# Side-chain swaps in a minibinder against acyl-homoserine-lactone synthase

The target is acyl-homoserine-lactone synthase.

Target sequence: MEILKNYDRELHPELFEQMFRGRASVFHERLNWPVTVCDGLEIDYYDRELEPAYILDVDERGTVRGSLRLLPTTAETMITREFLDFFDEPVDIIDPLMWECTKFCVHDGDAGTSVRLLLGLHDLCTSCGIERIIGLYELQMERVYARLGWTPERFAKAKPGFGNLAVGIWTVDEESHRRLLRSLARRCST

Starting binder sequence: GLEELEKKLEDLLDAFLMEVAFLFPGAPVESMNPEAREAYHRQLKEINKVFDEVAEEEERERRRQ

Predicted structure:
């Protein structure tokens, strides 16, 4: 598990390339999301102009299996910049102890990749004193999140015509940590 | 029974989680590969159907007690 900042791109160009190609594969090719892809790399305004943190699941050979991106809610986030009009509720929460998770995808995964990323995020939050994660997700995923061990509280549901989307808030606590550890153990046993 | 449904659920989840989007910027405005997106959402719909079946079987077993 690797924790990287945008300024680490020159130190780890091969890891960042794999992440940006993986994002293009999942969001553009598989899901046809409105993302910009250039030379097979999905890189956006937030990657270029802000200072995100990234968590990557990297195997012993240096292969990135999946990744996620974090932005502080005290600065610009995707929810506040692009998705306010999707919701009647005030989803533009500003809280130094709440960060936005975006671009969470698995593109070359195994049974444990999603849970390792969730555990990596949970552990990072605990170590930094971050109390909550906010994210935009498809409602059909709620039971998948719960099954993996860390489920959001649904804060808002998108208005009709904007898809089956919600803003959720994941609370960093000991119960979710224990559930994630159990889920990992089940998925990594052979 | 419930044991068989749980195994089915885990097998479907394991396959789905090999390539998955958890958090993303929303629905696409235009689609260049709608068949791929439909296949992804079919997998997710099947998983949710099995979640429903597990819930129903859990309810039936609770009533037998």
């Amino acid at each position: 598990m690797e924790i990287l900042k945008n300024y680490d791109r020159e130190l780890h160009p091969e890891l960042f390339e794999q992440m940006f190609r993986g994002r293009a594969s999942v969001f553009h090719e598989r899901l046809n999301w409105p993302v910009t892809v250039c030379d097979g790399l999905e890189i956006d305004y937030y990657d270029r102009e802000l200072e995100p943190a990234y968590i990557l699941d990297v195997d012993e050979r240096g292969t990135v299996r999946g990744s996620l991106r974090l932005l502080p809610t005290t600065a610009e986030t995707m929810i506040t910049r692009e998705f306010l009009d999707f919701f009647d509720e005030p989803v533009d929460i500003i809280d130094p102890l709440m960060w936005e998770c975006t671009k969470f995808c698995v593109h070359d995964g195994d049974a444990g990749t999603s849970v390792r990323l969730l555990l990596g995020l949970h552990d990072l939050c605990t170590s930094c004193g971050i109390e909550r994660i906010i994210g935009l997700y498809e409602l059909q995923m709620e039971r998948v999140y719960a099954r993996l061990g860390w489920t959001p509280e649904r804060f808002a549901k998108a208005k009709p015509g904007f898809g089956n989307l919600a803003v959720g808030i994941w609370t960093v606590d000991e119960e979710s940590h224990r559930r994630l550890l159990r889920s990992l153990a089940r998925r990594c046993s052979t | 029974g419930l044991e068989e449904l749980e195994k089915k659920l885990e097998d479907l989840l394991d396959a789905f989680l090999m390539e998955v989007a958890f958090l993303f910027p929303g629905a696409p405005v235009e689609s260049m590969n709608p068949e791929a997106r439909e296949a992804y959402h079919r997998q997710l719909k099947e998983i949710n159907k099995v979640f429903d079946e597990v819930a129903e079987e859990e309810e039936r077993e609770r009533r037998r007690q």

All structures and binding effects described here are computed, and none is measured.

## Step 1: P25->W

With P25->W in place, predicted binding stays about level. In the binder's loop, P25 rests against target W33 and V35. Tryptophan keeps W33 and trades V35 for packing and a backbone hydrogen bond with target L136, while binder M18 loses its backbone bond to target G109. The gains and losses may cancel, and the starting sequence remains the working design.

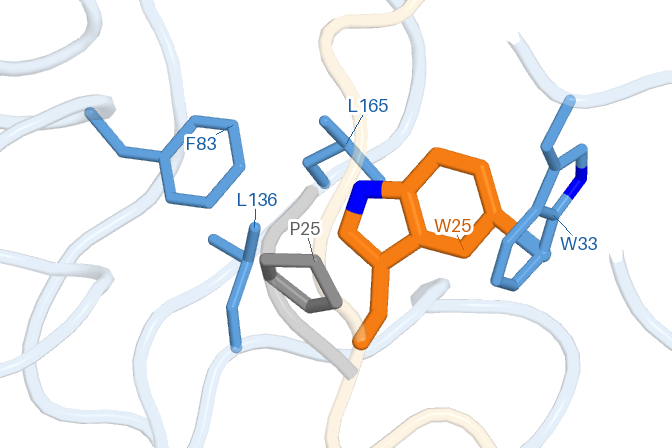
P25->W beside target W33, F83, L136 and L165, with the old side chain gray, the new one orange and target residues blue. The close-ups each come from a single predicted structure, whose polar contacts are dashed; the discussion ignores those that don't recur across predictions.

## Step 2: L13->W

Our model estimates that L13->W diminishes binding. L13, in the binder's first helix, lies against target V144 and R147. Tryptophan may be too bulky there, but the variant has no reliable pose to confirm this. The swap is dropped.

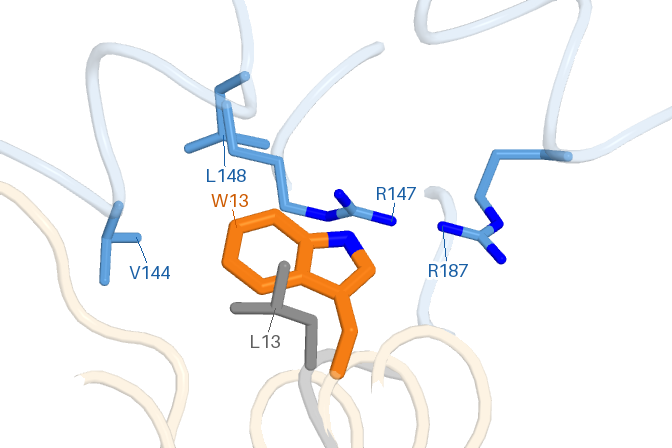
L13->W with target V144, R147, L148 and R187.

## Step 3: L13->P

Consider L13->P. Relative to the working design, predicted affinity is sharply lowered, and the binder cannot be placed with confidence. Proline removes the leucine that meets target V144 and R147 and, lacking a backbone amide hydrogen, probably disrupts the helix as well. L13 stays.

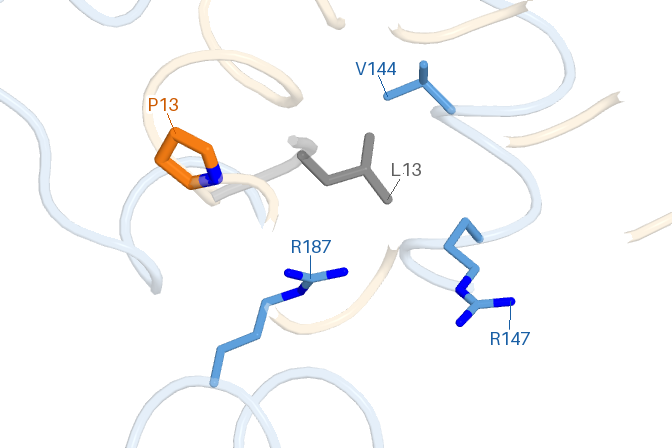
L13->P laid onto the earlier pose, with target V144, R147 and R187.

## Step 4: F16->Y/F22->V/S31->P/F51->R

F16->Y/F22->V/S31->P/F51->R likely disfavors complex formation strongly. Beforehand, binder F16 meets target M141, loop residue F22 sits among target F104, S114, M141, Y145 and L148, and binder S31 grazes target N32. F51, in the second helix, covers target R143, V144 and R147. Lost aromatic packing and charge repulsion are plausible causes, but the pose is uncertain and no swap is isolated. None is kept.

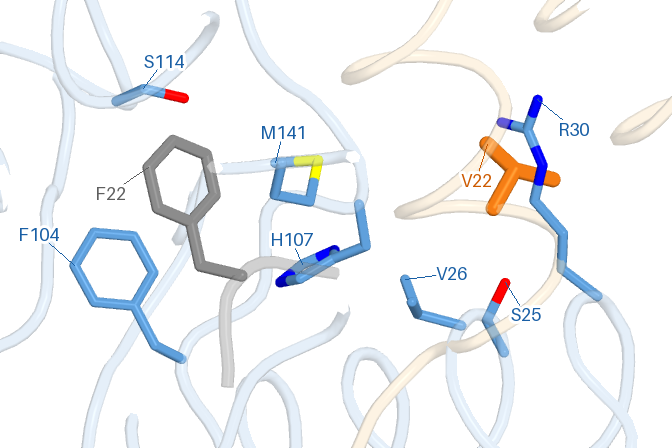
F22->V laid onto the earlier pose, with target V26, R30, F104, S114 and M141.

## Step 5: G26->P

With G26->P in place, predicted binding rises sharply. The loop glycine only brushes target F83, whereas proline nestles against target F27, W33 and K103. The pose shifts: binder E10 gains a salt bridge to target R186, D14 reaches target A111, and V20 loses its backbone bond to target V106. A compact nonpolar side chain appears to fill space that glycine leaves empty. This variant becomes the working design.

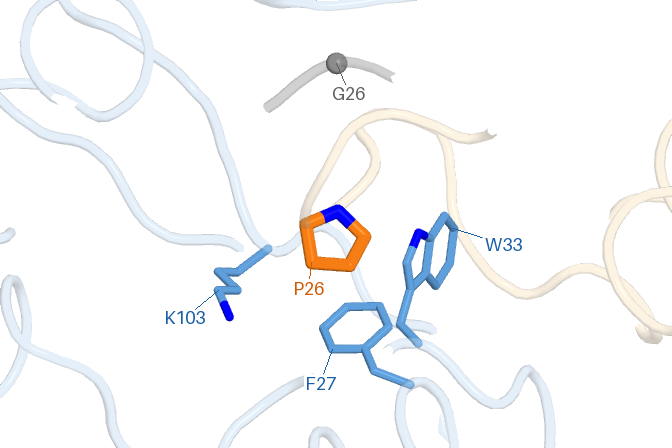
G26->P with target F27, W33 and K103, the old binder laid onto the new pose.

## Step 6: E10->D

Our model estimates that E10->D greatly diminishes binding. Either acid at this first-helix position forms salt bridges with target R147, R186 and R187, although packing moves from R186 to R187. Elsewhere, binder M18 loses target G109 and A111, and P26 loses target K103. These modest changes do not readily explain so large a drop. The working design keeps E10.

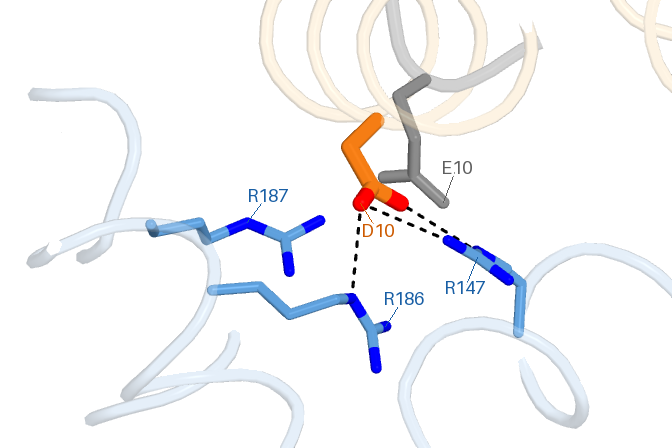
E10->D with target R147, R186 and R187.

## Step 7: P26->D

Consider P26->D. The binder's computed affinity falls far below that of the working design. In a shifted pose, aspartate pairs with target K103 and touches M78, but it gives up proline's packing on target F27 and W33 and sits near target E42 and D44. Repulsion from these acids and the lost packing probably outweigh the salt bridge. The swap is rejected.

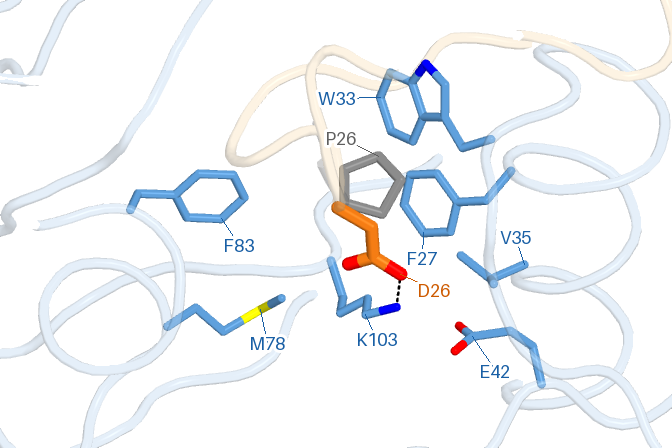
P26->D with target F27, W33, E42, M78 and K103.

## Step 8: E10->Q/F22->V/N48->W/D52->Q

E10->Q/F22->V/N48->W/D52->Q is predicted to weigh heavily against complex formation. The glutamines remove the charges that pair binder E10 with target R147, R186 and R187, and binder D52 with target R143. The set also shrinks F22, which now lies on target L31 and W33, and enlarges N48, which bonds to the backbone of target Q140. No dependable pose emerges, and the effects cannot be separated. The working design is unchanged.

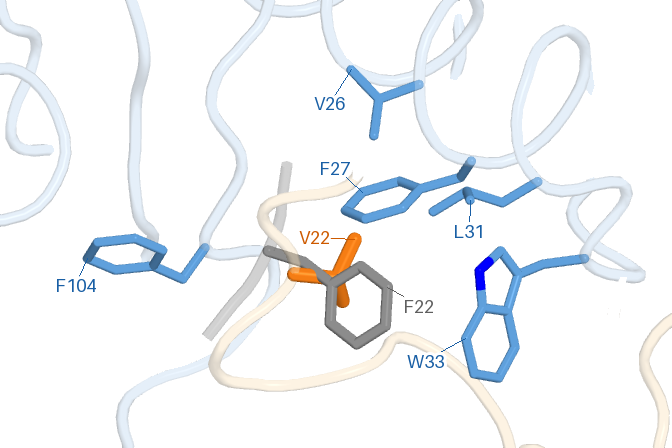
F22->V with target V26, F27, L31, W33 and F104.

## Step 9: D52->Y

With D52->Y in place, modelled binding falls steeply. In the second helix, tyrosine leans on target R143 but cannot reproduce aspartate's salt bridge to it. Binder A21 also loses target V106, and E30 loses target F162. Charge pairing seems to matter more here than added surface, and D52 is retained.

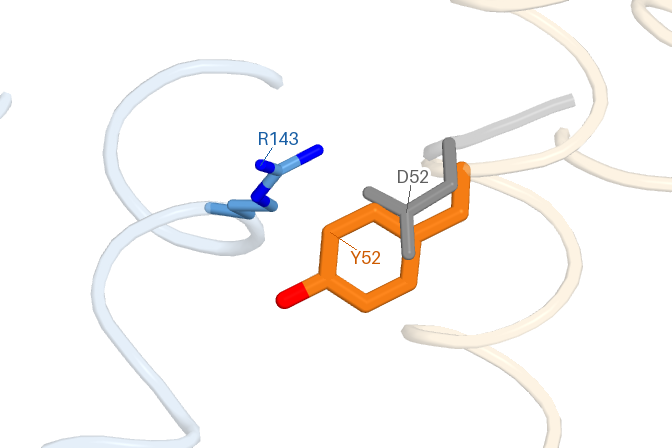
D52->Y with target R143.

## Step 10: E30->H

Our model estimates that E30->H weakens binding. Loop residue E30 rests on target F162, close to the like charge of target E138. Histidine makes no lasting contact, and binder P28 loses its backbone hydrogen bond to target W33. Any relief from repulsion apparently fails to offset these losses, so E30 stays.

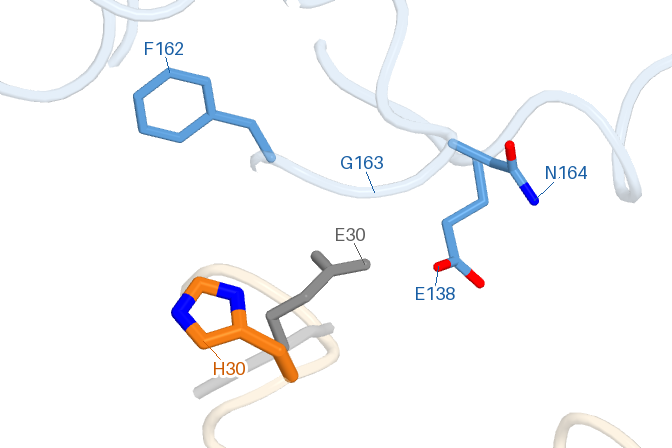
E30->H with target E138, F162, G163 and N164.

## Step 11: P26->A

Consider P26->A. Relative to the working design, expected affinity is raised. Alanine keeps proline's contacts with target F27, W33 and K103. Nearby, binder P25 gains target Y137, A27 gains target W33, and N33 forms a backbone bond with target L31, although binder P28 leaves target F83 and other packing lapses. Alanine may fill the site while letting the loop settle differently. The swap enters the working design.

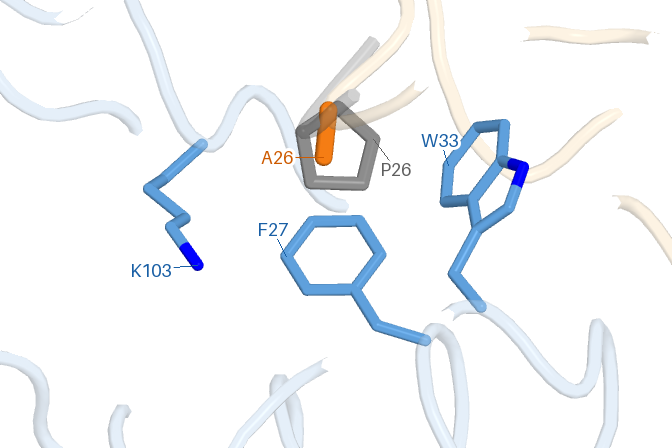
P26->A with target F27, W33 and K103.

## Step 12: E6->D/L13->R/D14->G/F51->R

E6->D/L13->R/D14->G/F51->R likely disfavors complex formation by a wide margin. In the working design, binder E6 and D14 pair with target R147 and R187 respectively, while L13 and F51 both lie against target R147. The variant's pose is unresolved, but bringing arginines to this positive surface while removing an acid plausibly causes repulsion. The set is discarded.

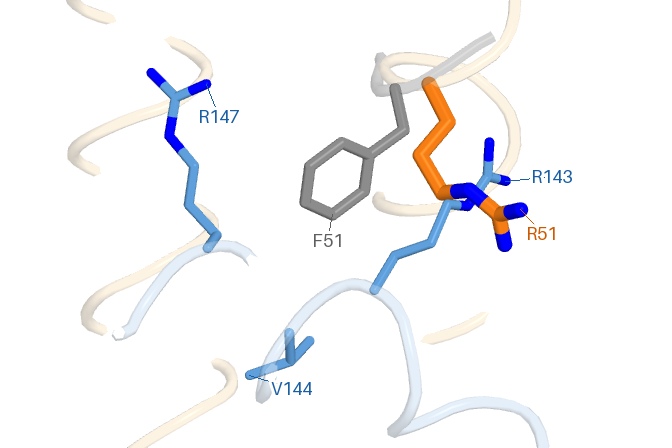
F51->R laid onto the earlier pose, with target R143, V144 and R147.

## Step 13: L17->N/L23->V/A27->L/E30->H

With L17->N/L23->V/A27->L/E30->H in place, predicted binding drops sharply. Binder L23, by now lodged among target F104, S114, L118, Y145 and L148, gives way to a valine that meets target W33 in a shifted pose. Binder position 17 trades packing on target L148 for a hydrogen bond to S114, position 27 leaves target W33, and H30 finds no stable partner. Lost hydrophobic burial may add to the cost seen for E30->H alone. None of these swaps carries forward.

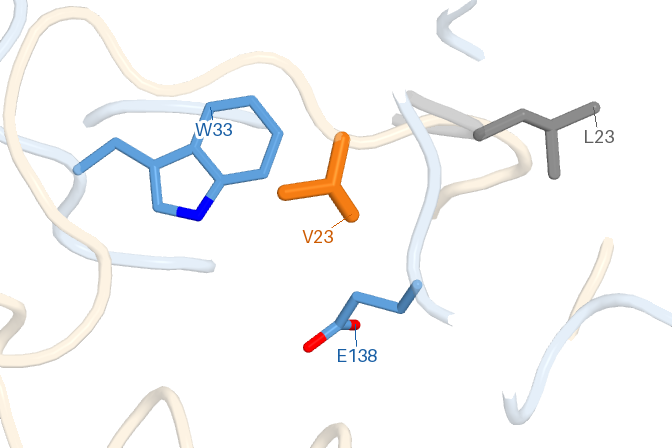
L23->V with target W33 and E138, the old binder laid onto the new pose.

## Step 14: L17->Y/F24->L/Y40->R/N48->D

Our model estimates that L17->Y/F24->L/Y40->R/N48->D greatly reduces binding. Binder R40 and D48 form salt bridges with target E138 and R143 respectively, and Y17 reaches target S114 and V144 as well as L148. However, loop position 24 moves from target C101, F104 and W170 to W33, L136 and Y137, and binder E6 loses its bridge to target R147. Removing the phenylalanine may cost more than the new pairs supply, though that swap is not tested alone. The working design stands.

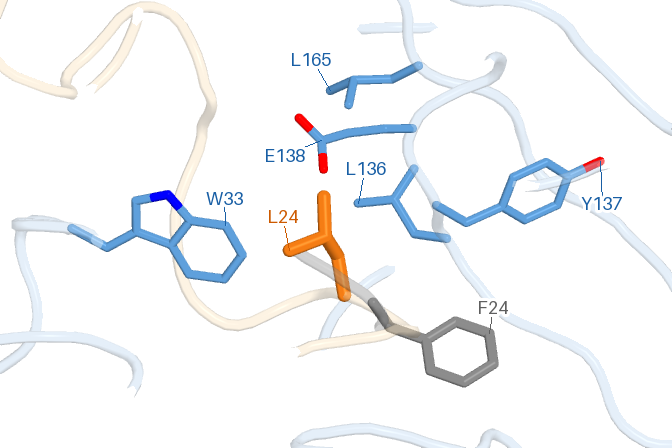
F24->L with target W33, L136, Y137, E138 and L165, the old binder laid onto the new pose.

## Step 15: A26->L

Consider A26->L. Predicted affinity is much lower than in the working design. Leucine retains target F27, W33 and K103 and adds M78, but binder P28 loses its backbone bond to target W33. The larger side chain may crowd the site and disturb the adjoining loop. The swap is not adopted.

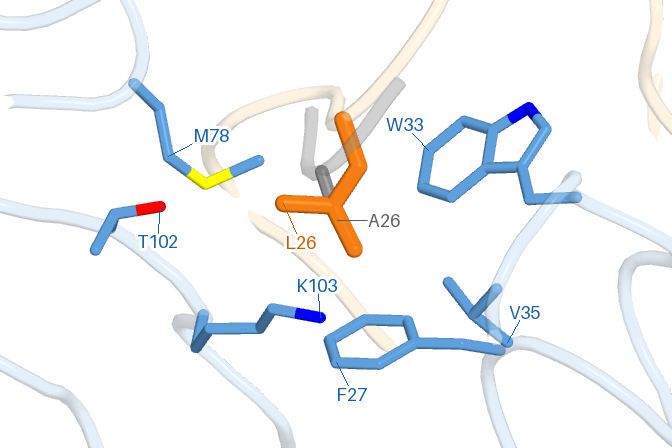
A26->L with target F27, W33, V35, M78, T102 and K103.

## Step 16: E10->D/L13->I/A26->P/N33->K

E10->D/L13->I/A26->P/N33->K likely favors complex formation. In the loop, K33 keeps asparagine's contacts with target L31, adding packing on target N32 and a hydrogen bond to the backbone of target R30. Binder D10 preserves the arginine salt bridges, I13 holds target R147 but not V144, and P26 meets the same residues as alanine.

Tested singly, aspartate at 10 fares far worse than glutamate, and proline at 26 worse than alanine. The gain may therefore come from I13, K33 or the combination, and no one swap can be credited. The whole set is kept.

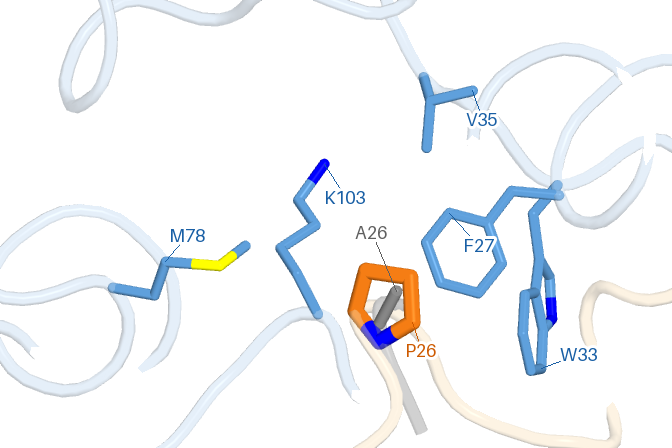
A26->P with target F27, W33, V35, M78 and K103.

## Final design: E10->D/L13->I/G26->P/N33->K

The design from step 16 is the best overall. Its interface is modelled with confidence, and it is predicted to bind far better than the start.

Final binder sequence: GLEELEKKLDDLIDAFLMEVAFLFPPAPVESMKPEAREAYHRQLKEINKVFDEVAEEEERERRRQ

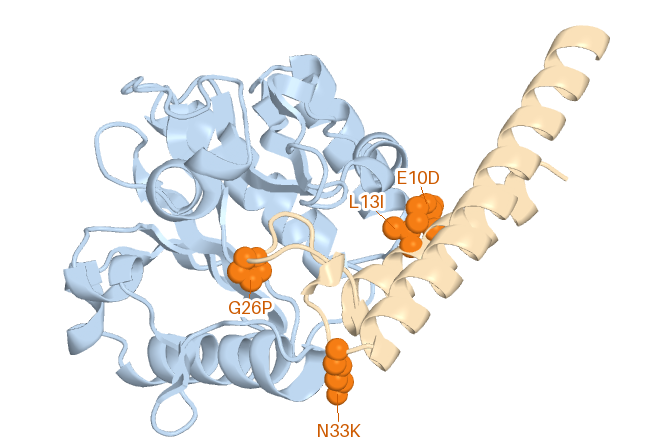
The final complex, with the target pale blue, the binder pale orange and side chains that differ from the start as orange spheres.

## What the predictions favor

The predictions favor a hydrophobic binder loop. In the final pose, F22 lies on target V26, L31 and W33, L23 sits among target F104, L118, Y145 and L148, and F24 fills a site that includes target C101, F104 and W170. Variants that shrink these residues all fare poorly, though each carries other swaps. Binder position 26, facing target F27, W33 and K103, does best with alanine or proline, and much worse with glycine, leucine or aspartate. Further along the loop, glutamate is preferred to histidine at 30, and lysine is accommodated at 33.

On the helices, the predictions favor acids at binder positions 6, 10, 14 and 52, opposite target R143, R147, R186 and R187, with the preferred acid at 10 possibly depending on context. Nonpolar residues at binder positions 13, 17 and 51 cover the target surface around V144, R147 and L148. The results argue against tryptophan or proline at 13, tyrosine at 52 and, on the weaker evidence of combined swaps, positive charges facing the target's arginines.